Target sequence (a bacterial DUF995 domain-containing protein): MPQRLPSSPTRHLARLTAAGAVFCALAATAKEVPLTGPQIRAAISGKYVTDEHHWGHKYFADGRVERLENGRQRSARWSVKGNQLCLLQPEISKDEPICYQVLRDGQKLQYKDDAQFVVYRGLVRPMPKREP

Starting sequence of the 94-residue minibinder: MNLNLIITIEDIDELIKLMMKALESADIDDEYRKEKIKMVEEIYEALKEKHRKSEFTLLDLMEIMQEKEDEYGLPSVHLSYAFKQFLKYLEKKQ

The predicted pose of the binder on its target:
Amino acid sequence: MPQRLPSSPTRHLARLTAAGAVFCALAATAKEVPLTGPQIRAAISGKYVTDEHHWGHKYFADGRVERLENGRQRSARWSVKGNQLCLLQPEISKDEPICYQVLRDGQKLQYKDDAQFVVYRGLVRPMPKREP
Amino acid sequence: MNLNLIITIEDIDELIKLMMKALESADIDDEYRKEKIKMVEEIYEALKEKHRKSEFTLLDLMEIMQEKEDEYGLPSVHLSYAFKQFLKYLEKKQ
């Protein structure tokens, strides 16, 4: 009785039909939620946010950031102002912080600027450990 | 910000100019600069193509930019700054 076909297994035609249904369901479940200031602090303080490919930010509780970004290792500062995450990245904007709305979907974060452009997309991870 | 604002070909040219200027002055590795320049060139072609086919809005422009940045997967802070300058340019025209 190995032939119990699930209702989904089959041909390009079945996949096209199933793909439509699956696409709708996936779209309905992938919803980002804006974080408040306290939620931002809770989400990133003491954490590592990274796309696991091109960039990573280590957010320390004292407001330091250690960044791997644009092929370089650099420092920054972070703070929460209202409901925004503000990053001071001297090589980008000197003494002027850039502030972002932070949106969350599970472990995924997006930093959206005031023009609604998503500048960073990453996953929240535990702070990388050095050798114990 | 008026997402239904109609965007002209001259507006597209200004955006690309601002983005290229931002990349030329950025303190980033040359390999990242080259890859981001390639992305901006693809954005330019995609914006021009969409503009040619239909009424072209700021929302359409932003969707194309975001799609290309997602495709490349690079952090876009320098282009975010250029886009803010572009929005100021649009405000002055109105």

The site on the target consisted mainly of strands and their connecting loops. One stretch presented the largely hydrophobic A115, F117, V118, V119 and Y120, flanked by the charged D113, D114 and R121. A more polar region comprised the N70–G71 loop and the strand residues E69, R72 and R74. The site also included loop residues H54 and W55, helical E91 and I92, and strand residue I98. The binder met this surface chiefly through its loop at positions 27–29, helices 2 to 4, and the loop at positions 73–76. All structures and binding effects described here were computed and would have to be confirmed by experiment. Each mutant was compared with the parent sequence, meaning the best design at that point.

Q66V, in binder helix 3, reduced predicted binding and was not retained. The glutamine had rested against target V118 and hydrogen-bonded to its backbone. Valine, which has no polar side-chain group, lay against target F117 instead. The binder also shifted on the target, separating binder D29 from target G71 and R72, and binder Y32 from G71. The hydrogen bond may therefore have helped to hold the binder in position.

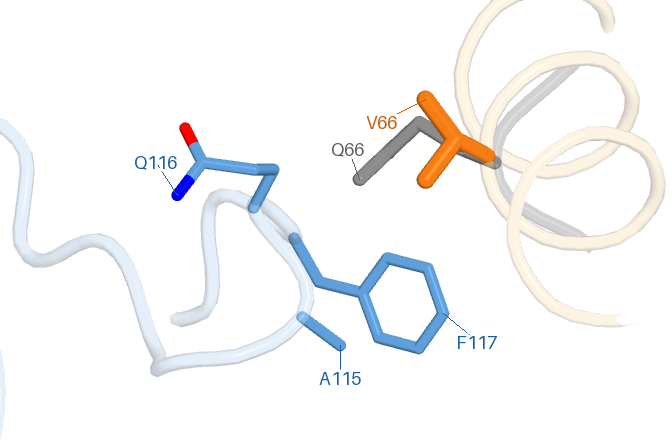
Q66V beside target A115, Q116 and F117, with the old binder superposed on the new pose, the old side chain in gray, the new one in orange and target residues in blue. The close-ups each come from a single predicted structure, whose polar contacts are dashed; a bond that most other predictions lack is treated as absent in the text.

With K36Q, in helix 2, predicted binding was essentially unchanged, and the parent sequence was kept. The lysine had formed a hydrogen bond with target N70, which the shorter glutamine scarcely reached. A hydrogen bond appeared between binder E35 and target H54, and it may have offset the loss.

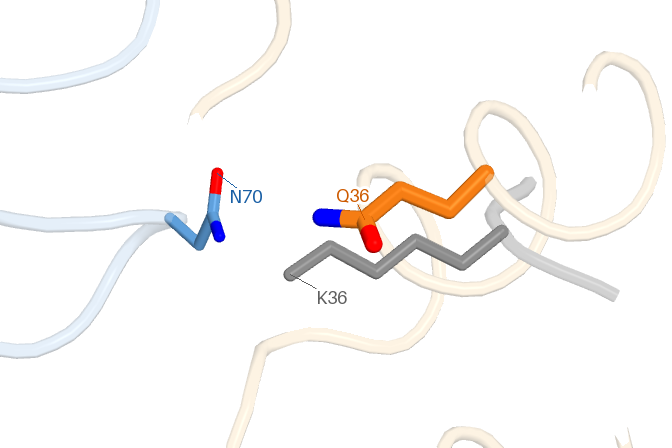
K36Q shown with target N70.

The Y32Q mutant also had about the same predicted binding as the parent sequence and was set aside. In helix 2, the tyrosine had covered target N70 and G71, whereas glutamine contacted only N70. The additional reach of the aromatic ring apparently contributed little.

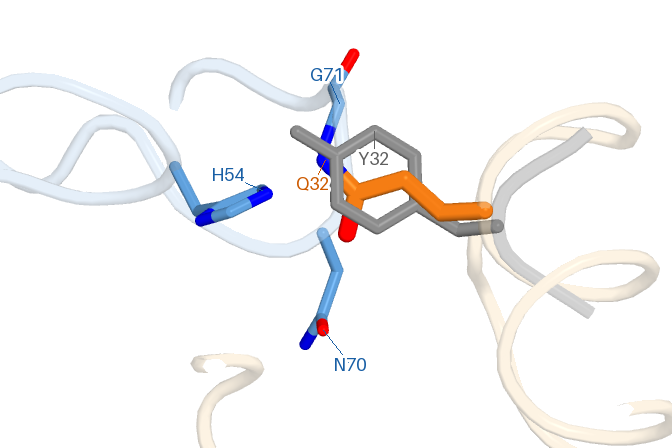
Y32Q alongside target H54, N70 and G71.

Predicted binding was reduced by F83M in helix 4, so phenylalanine stayed. Its ring had sat against target A115, while the methionine contacted F117. Elsewhere, binder I28 lost its backbone hydrogen bond to target R72, and binder Y32 lost contact with target G71. A rigid ring may have seated this helix better than a flexible side chain, although both are hydrophobic.

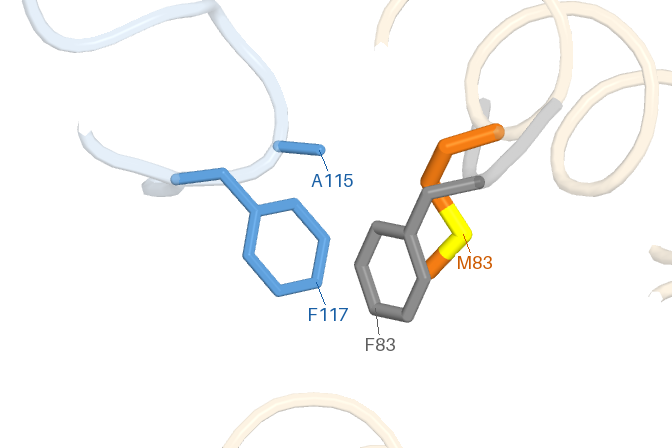
F83M with target A115 and F117.

Y72R, at the end of helix 3, made no appreciable difference to predicted binding and was not carried forward. Tyrosine and arginine each only grazed target H54. Tolerance of a change from an aromatic to a positively charged side chain was consistent with a position at the margin of the interface.

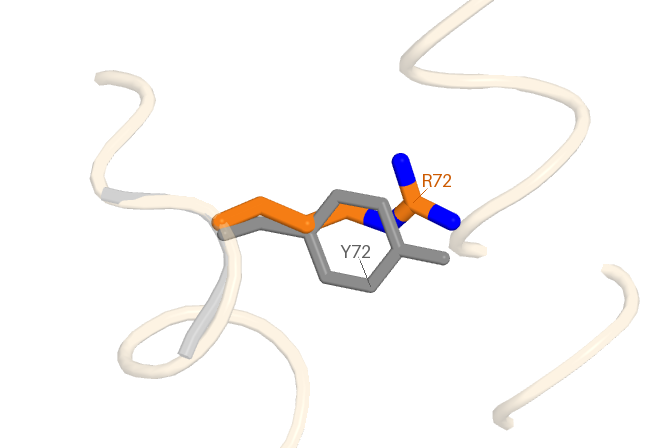
The binder's Y72R mutation, with no target residue near enough to be drawn.

D29A improved predicted binding, and this mutant became the parent sequence. The aspartate, in the loop before helix 2, had contacted target G71 and formed a salt bridge with target R72. Alanine gave up the salt bridge but stayed against G71, and its backbone formed a hydrogen bond with the backbone of target N70. The smaller side chain probably allowed the two loops to fit together more closely. An exposed salt bridge competes with water and can be worth less than such a fit.

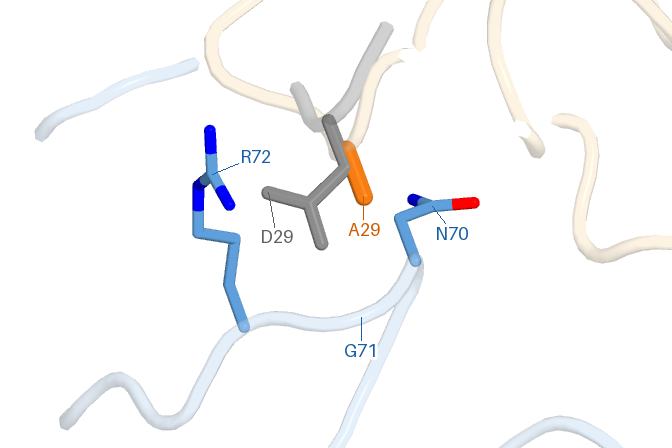
D29A next to target N70, G71 and R72.

Q66Y greatly reduced predicted binding and was discarded. In the new parent sequence, Q66 had touched target F117 and hydrogen-bonded to the V118 backbone. Tyrosine bonded to the backbone of target Q116 instead. Binder Y32 gained contact with target H54, while binder H78 parted from target I92. Valine and tyrosine differ widely in size, yet both lost the bond to V118, which suggested that the length and amide group of glutamine suited this position.

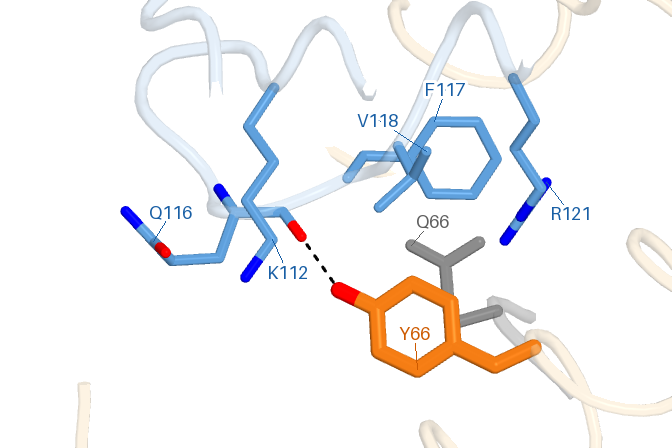
Q66Y among target K112, Q116, F117, V118 and R121.

Predicted binding improved with S76T, which joined D29A in the parent sequence. In the loop leading into helix 4, both serine and threonine made a main-chain hydrogen bond with the backbone of target V119. Elsewhere, binder Y32 and M62 gained contacts with target H54 and A115, respectively. The hydrogen bond from the binder's G73 backbone to target H54 disappeared, as did the salt bridge from binder K84 to target D114. These exchanges did not clearly explain the gain, but the β-branched threonine may have favored the extended backbone needed to pair with a strand.

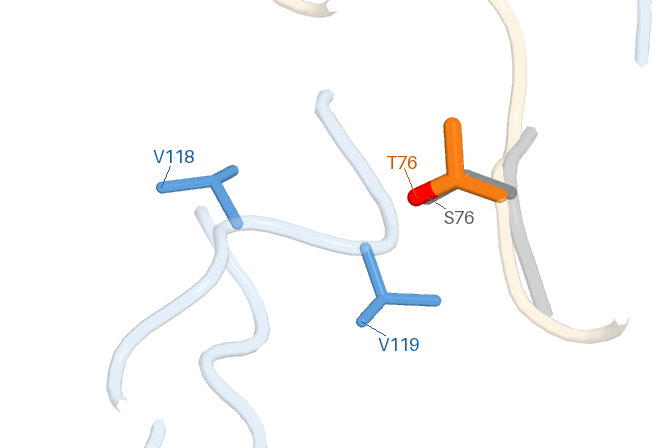
S76T beside target V118 and V119.

At the same position, T76Y caused a large reduction in predicted binding and was rejected. The tyrosine leaned on target F117, and the backbone pairing with V119 was lost, along with the hydrogen bond between binder K36 and target N70. A new contact between binder V77 and target V119 and a restored salt bridge between binder K84 and target D114 did not compensate. The ring was probably too bulky for the loop to lie along the strand.

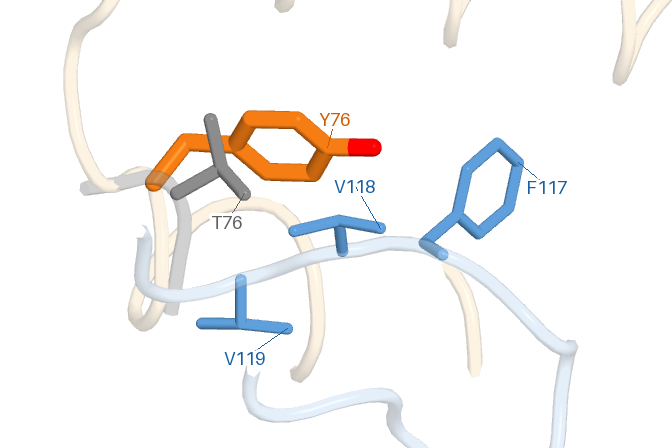
T76Y with target F117, V118 and V119.

The T76K mutant likewise showed sharply reduced predicted binding, and threonine was kept. Lysine only brushed target V118 and V119 and lacked the backbone hydrogen bond. Binder G73 and K84 recovered their interactions with target H54 and D114, but binder M62 left target A115. A long, charged side chain appeared poorly suited to a close approach beside these valines.

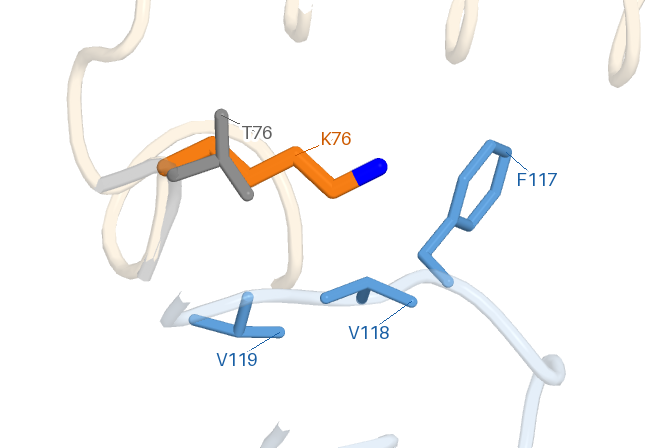
T76K near target F117, V118 and V119.

T76L also reduced predicted binding by a wide margin and was dropped. Leucine preserved the backbone hydrogen bond with target V119 and even packed against that residue, although binder M62 again lost target A115. The backbone bond alone was therefore not sufficient, and the size or shape of the side chain seemed to matter even without a charge.

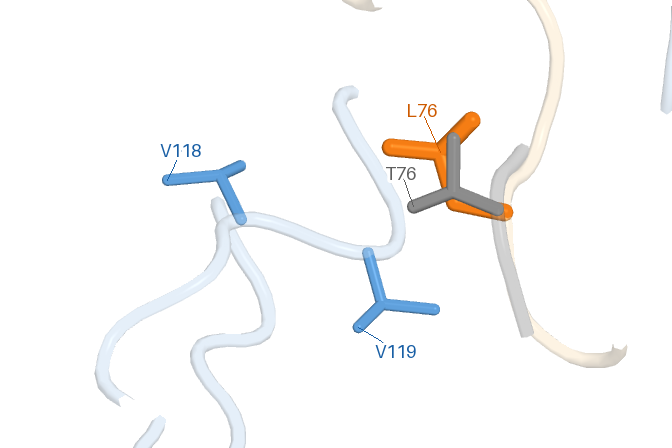
T76L shown with target V118 and V119.

The binder mutation E69A, in helix 3, reduced predicted binding and was not adopted. The glutamate had made only marginal contact with target F117, V118 and R121, and alanine made no persistent contact. Binder M62 lost target A115, while binder D27 reached target E91 and binder K84 paired with target D114. The contacts offered no clear explanation, though longer-range attraction between the glutamate and target R121 may have been lost.

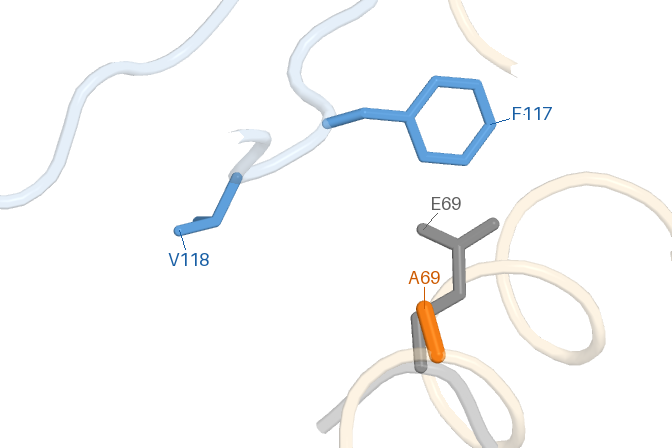
The binder's E69A mutation with target F117 and V118.

Predicted binding was strongly reduced in the I28K mutant, so isoleucine was retained. This loop residue had lain against target N70, with its backbone hydrogen-bonded to target R72. Lysine held neither interaction, and neighboring binder A29 lost its backbone bond to N70. New contacts formed from binder D27, P75 and K84 to target R72, H54 and E96, respectively, but did not make up the deficit. Replacing a hydrophobic residue with a positive charge near target R72 and R74 plausibly unsettled the loop.

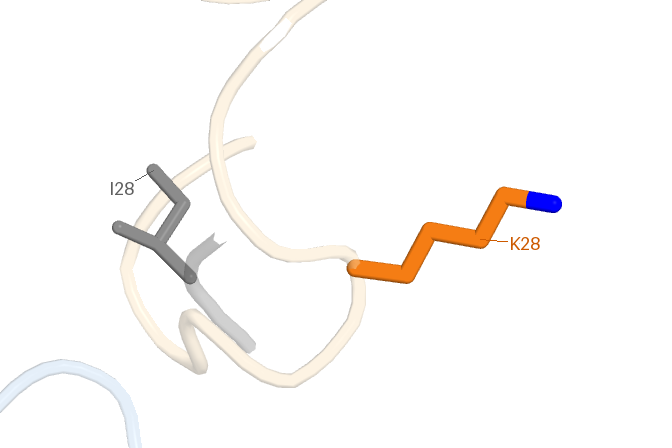
I28K with the old binder superposed on the new pose and no target residue close enough to be drawn.

M62K, in helix 3, left predicted binding about the same and did not enter the parent sequence. Methionine had contacted target A115 and F117. Lysine kept the F117 contact and hydrogen-bonded to the A115 backbone, while binder M1 moved against A115. The aliphatic part of lysine probably stood in for methionine, with no net benefit from the polar interaction.

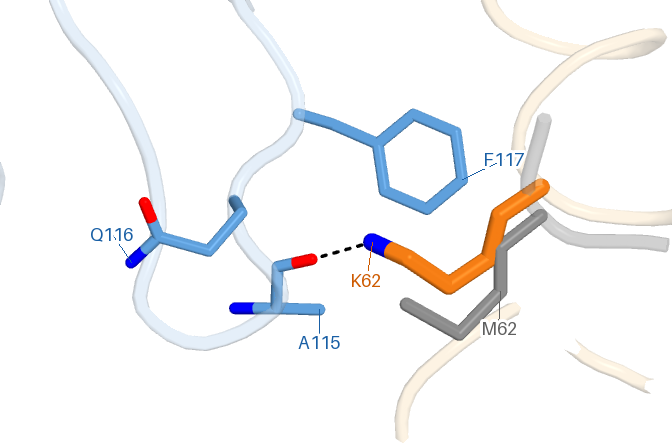
M62K alongside target A115, Q116 and F117.

Predicted binding was effectively unchanged by Y32L, and tyrosine remained. By this stage the ring spanned target H54, N70 and G71, whereas leucine touched only N70. As with glutamine, a smaller footprint at this position carried no evident cost.

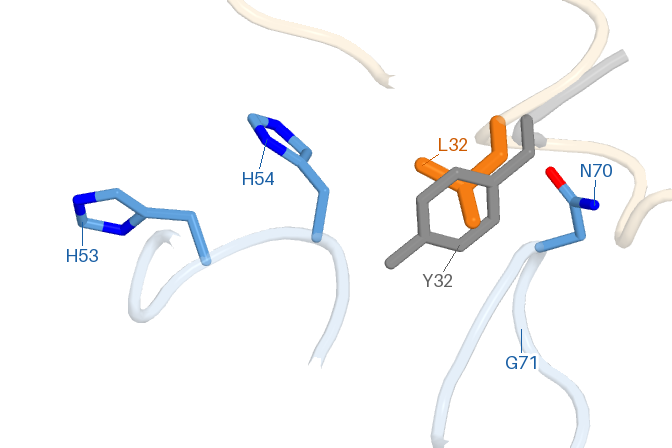
Y32L with target H53, H54, N70 and G71.

T76M greatly reduced predicted binding and was not kept. The backbone hydrogen bond to target V119 persisted, so the contacts did not account for the result. Taken with tyrosine, lysine and leucine, it suggested that the position accommodated little beyond the size of threonine, even when the side chain was flexible and uncharged.

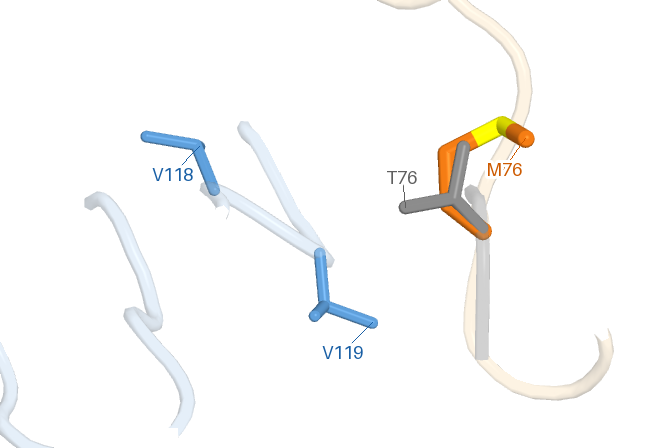
T76M next to target V118 and V119.

In the same loop, P75H produced a steep reduction in predicted binding and was discarded. Proline had nestled against the aromatic target residues W55 and Y120, but histidine lay against V118, V119 and R121. Binder T76 lost its backbone bond to target V119, and binder M62 lost target A115. Binder E35 gained a hydrogen bond to target H54, and binder S80 a contact with V119. Proline probably both fitted the aromatic surface and restrained the loop so that its neighbor could pair with the strand.

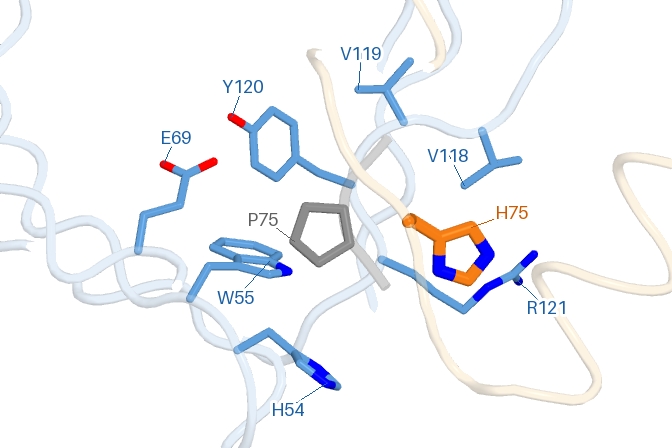
P75H among target residues including W55, V118, V119, Y120 and R121.

Y81L, in helix 4, greatly improved predicted binding and was added to the parent sequence. The tyrosine had only skimmed the polar target residues S93 and E96. Leucine packed against target I98, and binder D27 also gained contact with target E91. The compact aliphatic side chain appeared to fit a hydrophobic patch that the longer, hydroxyl-bearing ring had left unused.

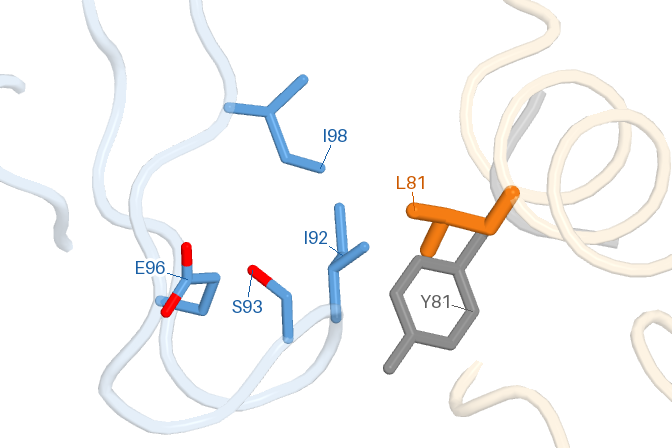
Y81L beside target I92, S93, E96 and I98.

The Y32E mutant was about equal to this parent sequence in predicted binding and was not carried forward. Glutamate kept the contact with target N70 but not those with H54 and G71. Binder D27 and H78 also lost contact with target E91 and I92, respectively. Position 32 thus tolerated neutral polar, aliphatic and acidic replacements, all of which still reached N70.

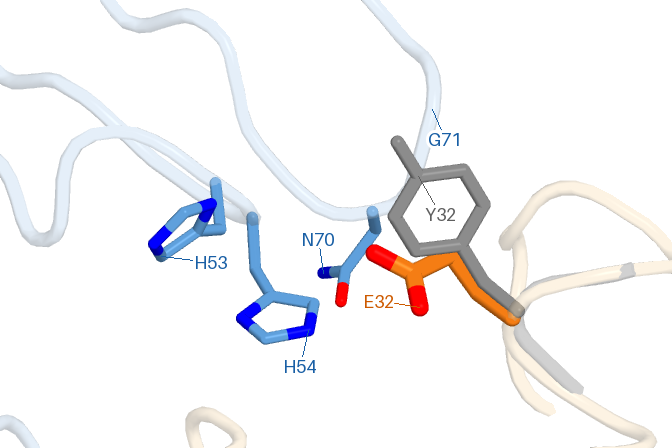
Y32E shown with target H53, H54, N70 and G71.

The highest-ranked design carried D29A, S76T and Y81L. Its predicted binding was greatly improved over the starting sequence, and its interface was modelled with confidence.

Final binder sequence: MNLNLIITIEDIDELIKLMMKALESADIADEYRKEKIKMVEEIYEALKEKHRKSEFTLLDLMEIMQEKEDEYGLPTVHLSLAFKQFLKYLEKKQ

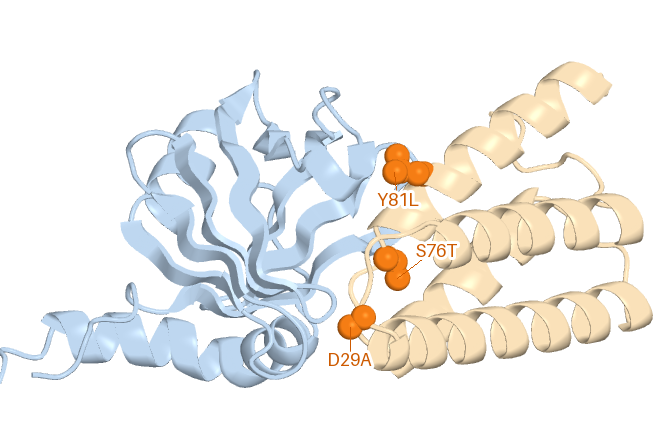
The whole final complex, with the target in pale blue, the binder in pale orange and the side chains changed by D29A, S76T and Y81L as orange spheres.

Overall, the predictions favored a binder that paired its backbone with the target at V119 and N70 and placed well-fitted side chains nearby. In one binder loop, this meant proline at position 75 against target W55 and Y120, followed by a small residue at 76, with threonine preferred to serine. In the other, it meant isoleucine at 28 and alanine at 29 against the target's N70–G71 loop, even at the expense of a salt bridge. On the binder helices, the preferred residues were leucine at 81 against target I98, phenylalanine at 83 against target A115 and F117, glutamine at 66 to reach the target V118 backbone, and glutamate rather than alanine at 69. Binder D27 kept salt bridges with target R72 and R74, and binder D70 with target R121, but their contributions were not tested.

Binder positions 32, 36, 62 and 72 tolerated the replacements tried without gaining from them. The predictions weighed most heavily against a large side chain at 76, histidine in place of the proline at 75, lysine at 28 and a bulky aromatic residue at 66.